Antibody edits against an arsenate reductase family protein

The starting design is an antibody Fv modelled against an arsenate reductase family protein from an unclassified Algibacter.

Target: MPELASSEREIILYYNPDKPSSSKTLGYAKGQGYILRDINIVTNIFTGTQLEELASKLNVTIEGLVNKEHKDFDEGLHDSCFSANDWIKVLQKNSKLLKEPIAIRGHQAMFIKTPSDLSRL

Starting design: VH: QVQLLESGGKLVKPGGSLRLSCAASGFTLSSSDIIWIRQAPGKGLEWISYIIGGINFTIYADSLMGRFTISRDNAKNSLYLQMNSLRTEDTAVYYCARVEEVPLSSDQLIFIIDHWGQGTLVTVSS VL: DIVMTQSPLSLPVTPGEPASISCRSSQSLLDSYGNNYLEWYLQKPGQSPQLLIYLASNRASGVPDRFSGSGSGTDFTLKISRVEAEDAGVYYCMQLNANYITFGGGTKVEIK

Structures and binding changes alike are computed, with no measurement to confirm them. HC and LC mark the binder's heavy and light chains, each numbered sequentially; unmarked residues belong to the target.

HC Asp33 and HC Glu101 form salt bridges with Lys93, on a target helix, while HC Tyr50, HC Ile52, HC Ile59 and HC Phe111 pack against it. The light chain lies along the loop from Val42 to Ile45. Each round edits the parent, the best design so far.

Problem. What happens with aspartate in place of LC Asn97, in CDR-L3?

Solution. The edit is predicted to diminish binding, so the parent stays. Asparagine hydrogen-bonds to the backbone of Thr43 and Ile45, whereas aspartate only grazes this loop. Losing the amide's hydrogen-bond donor probably matters.

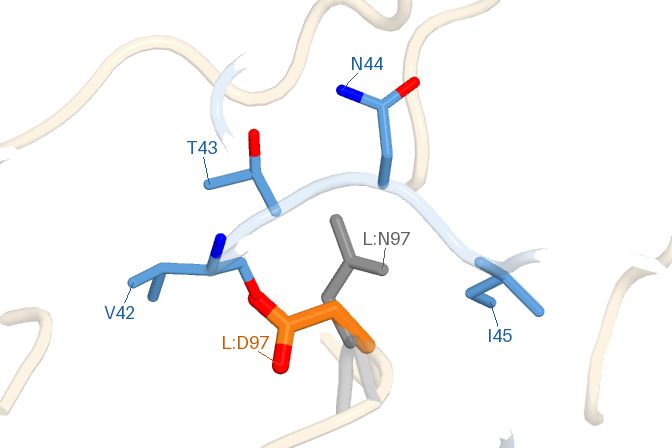
Aspartate (orange) in place of LC Asn97 (gray), with the target's Val42 to Ile45 in blue. Dashes in these pictures mark polar contacts in a single prediction; the text goes by what most predictions agree on, which may be fewer bonds.

Problem. What does methionine do in place of HC Asp107, in CDR-H3?

Solution. Predicted binding is about unchanged, and the edit is dropped. Hydrogen bonds to Thr49 give way to packing against Gln50, while HC Leu109 settles against Ile45 and Thr47. The exchange appears roughly even.

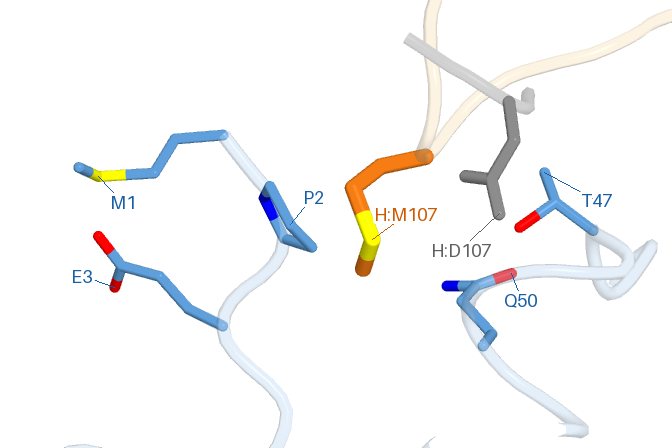
Methionine in place of HC Asp107 near Thr47 and Gln50, with the old binder laid onto the new pose.

Problem. How does methionine fare in place of HC Tyr50, in CDR-H2?

Solution. It leaves predicted binding much the same and is not kept. The ring rests on Lys93, which methionine scarcely reaches. New hydrogen bonds from HC Thr58 to His78 and the Glu75 backbone may compensate.

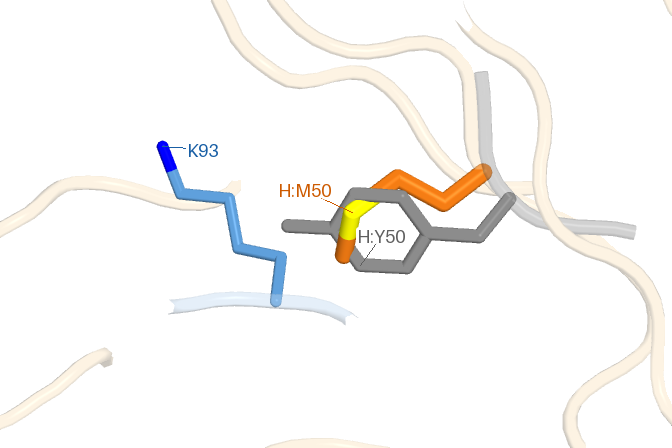
Methionine in place of HC Tyr50, beside Lys93.

Problem. What follows from tryptophan in place of LC Gln27, in CDR-L1?

Solution. No appreciable binding change is predicted, so glutamine stays. Tryptophan trades a hydrogen bond to Asn40 for packing on Pro17, Asp18, Val42 and Thr43. LC Asp1 loses its bonds to Asp18 and Lys96, perhaps cancelling any gain.

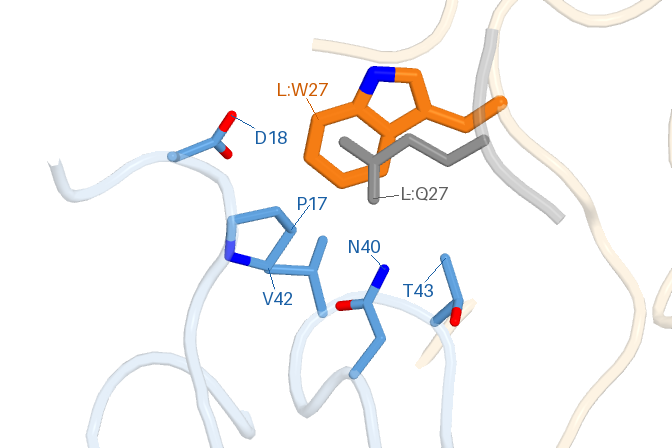
Tryptophan in place of LC Gln27, with Pro17, Asp18, Asn40, Val42 and Thr43.

Problem. What about asparagine in place of HC Asp33, in CDR-H1, with valine in place of HC Tyr50?

Solution. The pair is predicted to diminish binding sharply and is discarded. No reliable pose emerges. Removing both a charge partner and a packing ring from Lys93 is a plausible cause, though their effects cannot be separated.

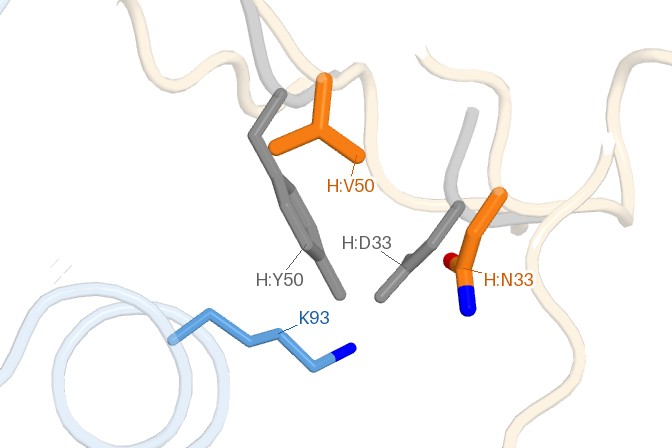
Asparagine in place of HC Asp33 and valine in place of HC Tyr50 near Lys93, laid onto the parent's pose.

Problem. What does isoleucine do in place of LC Ser32, in CDR-L1?

Solution. It is predicted to boost binding, and the variant becomes the parent. The backbone hydrogen bond to Asn44 survives, and the side chain now packs on Glu3 and on Ile39, in a strand. LC Tyr33 also gains contact with Thr47. Isoleucine likely covers nonpolar surface that serine is too small to reach.

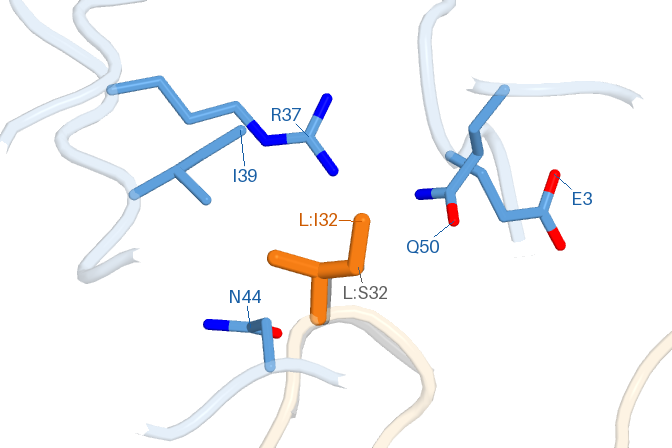
Isoleucine in place of LC Ser32, with Glu3, Ile39 and Asn44.

Problem. How does CDR-H2 respond to glycine in place of HC Asn56 and proline in place of HC Ile59?

Solution. Together they are predicted to diminish binding, and neither is kept. Glycine gives up marginal contact with Leu77 and Phe82. Proline only brushes Asn94, where isoleucine packs on both Lys93 and Asn94. Lost packing or altered backbone flexibility could be responsible.

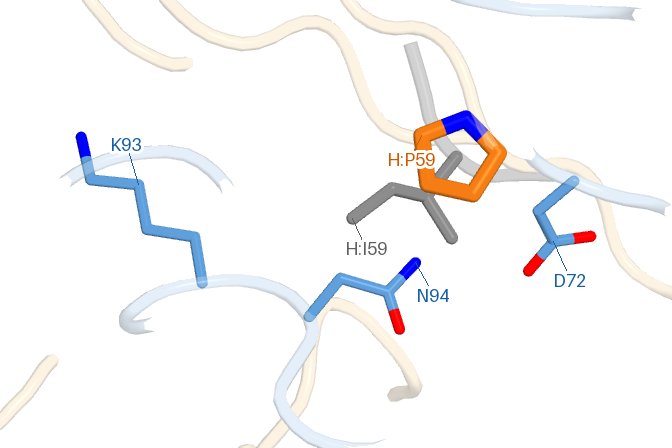
Proline in place of HC Ile59, with Asp72, Lys93 and Asn94.

Problem. What happens with serine in place of HC Phe111, in CDR-H3?

Solution. The parent stands, as serine is predicted to diminish binding. Phenylalanine packs on both Ile45 and Lys93. Serine hydrogen-bonds to Lys93, as HC Tyr50 now does, but these bonds apparently cannot replace the ring's nonpolar contact.

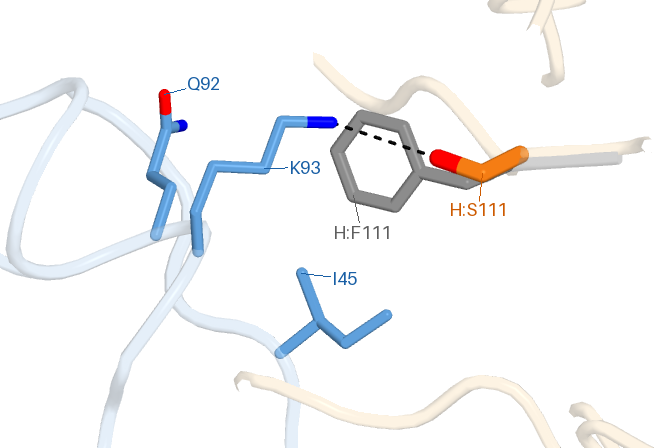
Serine in place of HC Phe111, with Ile45, Gln92 and Lys93.

Problem. How does tryptophan fare in place of LC Asp31, in CDR-L1?

Solution. This edit is predicted to diminish binding and is set aside. Aspartate hardly meets the target, while tryptophan hydrogen-bonds to Asn44 and packs on it and Ile45. However, HC Glu101 loses its salt bridge to Lys93 and HC Asp107 a hydrogen bond to Thr49, suggesting that the bulk shifts the binder.

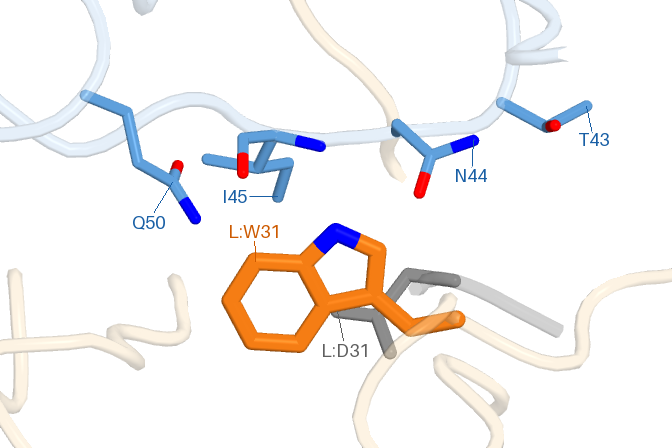
Tryptophan in place of LC Asp31, with Thr43, Asn44 and Ile45.

Problem. What comes of aspartate in place of HC Phe111, with serine in place of LC Gly34, in CDR-L1?

Solution. The combination is predicted to diminish binding, so both are dropped. Aspartate forms a salt bridge with Lys93 but gives up the ring's packing. LC position 34 makes no lasting contact either way. The result fits a need for nonpolar bulk at HC position 111, although the LC edit may contribute.

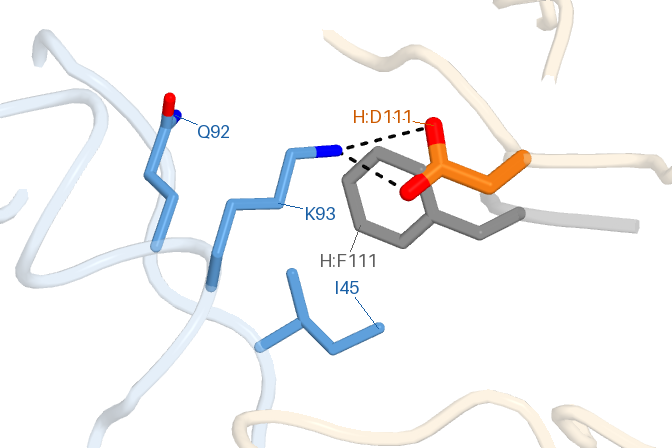
Aspartate in place of HC Phe111, with Ile45, Gln92 and Lys93.

Problem. What about tyrosine in place of HC Phe57, in CDR-H2, with glycine in place of LC Asn99, in CDR-L3?

Solution. These edits are predicted to boost binding, and both carry forward. Tyrosine retains the packing on Leu77, Val90 and Leu97 and adds a hydrogen bond to Asn94. Glycine exchanges packing on Asn94 and Lys96 for a hydrogen bond between its backbone and that of Lys93, perhaps by allowing a closer approach. Either edit could supply the gain.

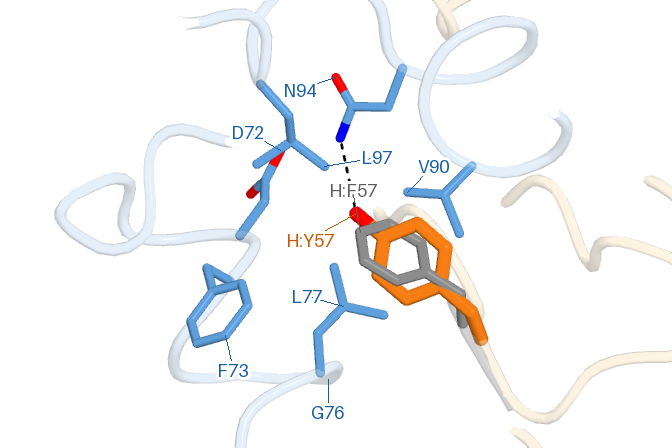
Tyrosine in place of HC Phe57, with Leu77, Val90, Asn94 and Leu97.

Problem. What does isoleucine do in place of HC Leu109, in CDR-H3?

Solution. Predicted binding holds steady, and leucine stays. Both isomers only skim Ile45 and Gln92, so moving the branch probably changes little.

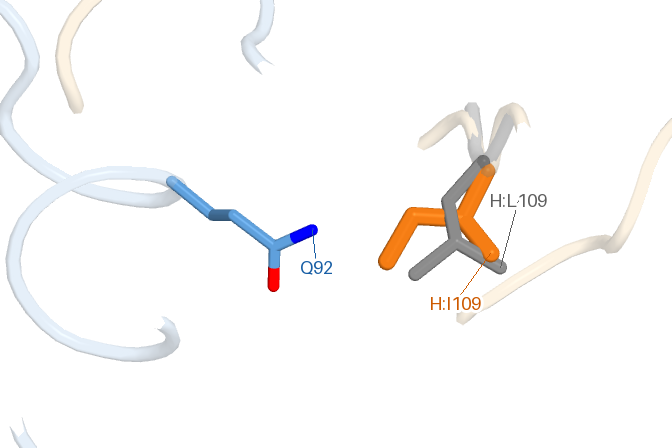
Isoleucine in place of HC Leu109, beside Gln92.

Problem. How does histidine fare in place of HC Tyr57?

Solution. The prediction is for similar binding, so tyrosine remains. Histidine keeps the Asn94 hydrogen bond and Leu77 packing, and exchanges contact with Val90 and Leu97 for a hydrogen bond and packing with Asp74. HC Ile55 takes over at Val90. Either polar ring seems to fit.

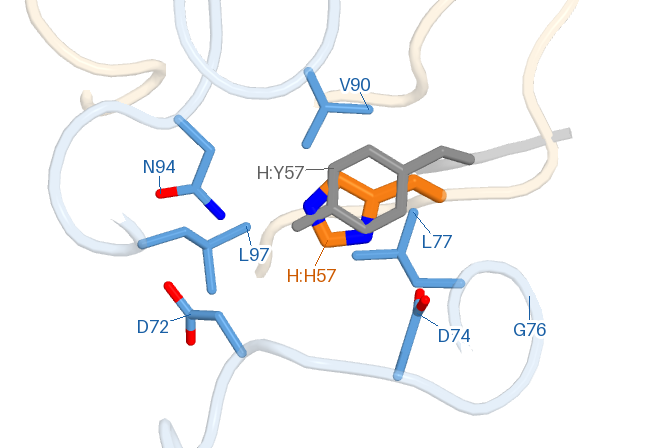
Histidine in place of HC Tyr57, with Asp74, Leu77, Val90, Asn94 and Leu97.

Problem. What follows from asparagine in place of LC Tyr33, in CDR-L1, and leucine in place of LC Asn97?

Solution. The parent is retained, since the pair is predicted to diminish binding. LC position 33 loses its packing on Thr47. Leucine packs on Thr43 and Ile45 but cannot hydrogen-bond to the Thr43 backbone, echoing the loss with aspartate. The HC Glu101 salt bridge to Lys93 also disappears. Neither edit can be singled out.

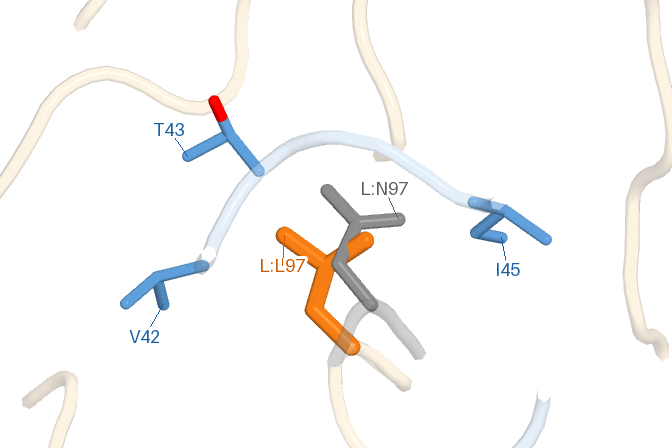
Leucine in place of LC Asn97, with Val42, Thr43 and Ile45.

Problem. What happens with glycine in place of HC Ser106, in CDR-H3, and leucine in place of LC Tyr37, in CDR-L1?

Solution. The two are predicted to boost binding and enter the parent. Leucine packs on Ile45 as tyrosine does, and HC position 106 has no lasting contact before or after. Neighbouring HC Asp107 gains a hydrogen bond to the Gly48 backbone. Glycine may let the loop adjust, but the contacts do not establish which edit helps.

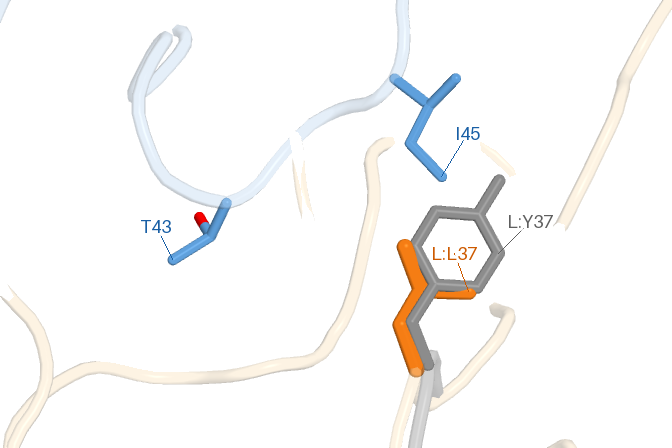
Leucine in place of LC Tyr37, with Thr43 and Ile45.

Problem. How does CDR-L1 respond to asparagine in place of LC Gln27 and glutamate in place of LC Leu29?

Solution. This pairing is predicted to diminish binding and is not adopted. The shorter amide loses hydrogen bonds to Asp18 and Asn40, and LC Asp1 loses its salt bridge to Lys96. Since tryptophan is tolerated at LC position 27, losing contact altogether may be what matters. LC position 29 stays off the target, though a charge there could unsettle the loop.

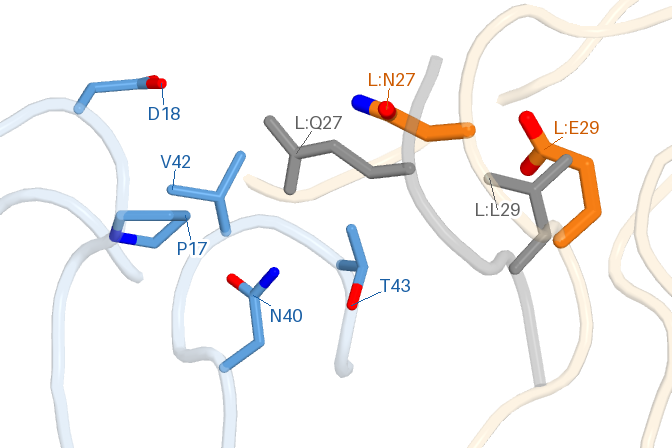
Asparagine in place of LC Gln27 and glutamate in place of LC Leu29, with Asp18, Asn40 and Thr43.

Problem. What about phenylalanine in place of HC Asp33, with leucine in place of LC Gly99?

Solution. They are predicted to diminish binding severely, and both are discarded. The variant has no dependable pose. Phenylalanine cannot form the salt bridge to Lys93, and leucine may crowd the backbone contact with that same residue.

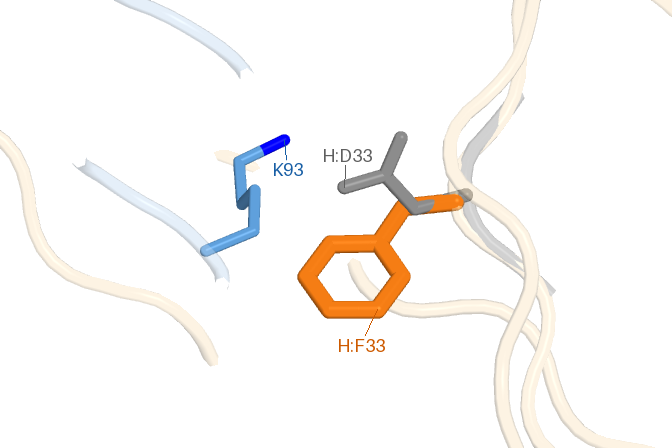
Phenylalanine in place of HC Asp33 near Lys93, laid onto the parent's pose.

The best design carries HC Tyr57, HC Gly106, LC Ile32, LC Leu37 and LC Gly99. It has a confidently modelled interface and is predicted to bind far better than the start.

Final design: VH: QVQLLESGGKLVKPGGSLRLSCAASGFTLSSSDIIWIRQAPGKGLEWISYIIGGINYTIYADSLMGRFTISRDNAKNSLYLQMNSLRTEDTAVYYCARVEEVPLSGDQLIFIIDHWGQGTLVTVSS VL: DIVMTQSPLSLPVTPGEPASISCRSSQSLLDIYGNNLLEWYLQKPGQSPQLLIYLASNRASGVPDRFSGSGSGTDFTLKISRVEAEDAGVYYCMQLNAGYITFGGGTKVEIK

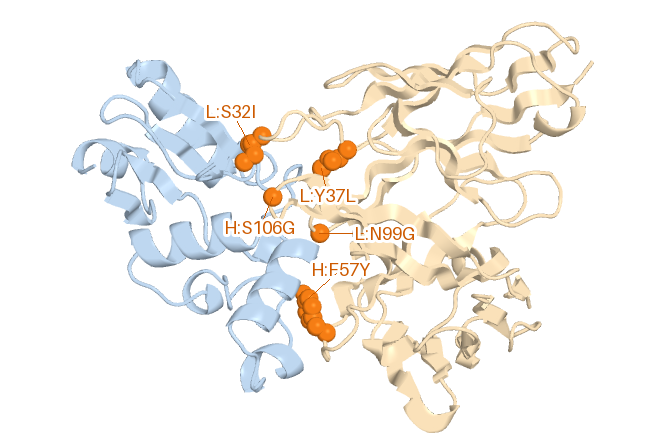
The final complex, with the target pale blue, the binder pale orange and side chains that differ from the start as orange spheres.

The predictions favor surrounding Lys93 with acidic partners, HC Asp33 and HC Glu101, and nonpolar packing from HC Phe111 and probably HC Ile59. Both variants lacking HC Asp33 suffer large predicted losses, though each carries a second edit. Along the loop from Val42 to Ile45, they favor an amide at LC position 97, with a hydrophobic residue at LC position 32 reaching Ile39.

With less certainty, they favor a hydrogen-bonding ring at HC position 57, glycine at HC position 106 and LC position 99, and leucine at LC position 37. They disfavor small polar or acidic replacements for HC Phe111, a charge at LC position 97, and tryptophan at LC position 31, whose new contacts come with losses elsewhere.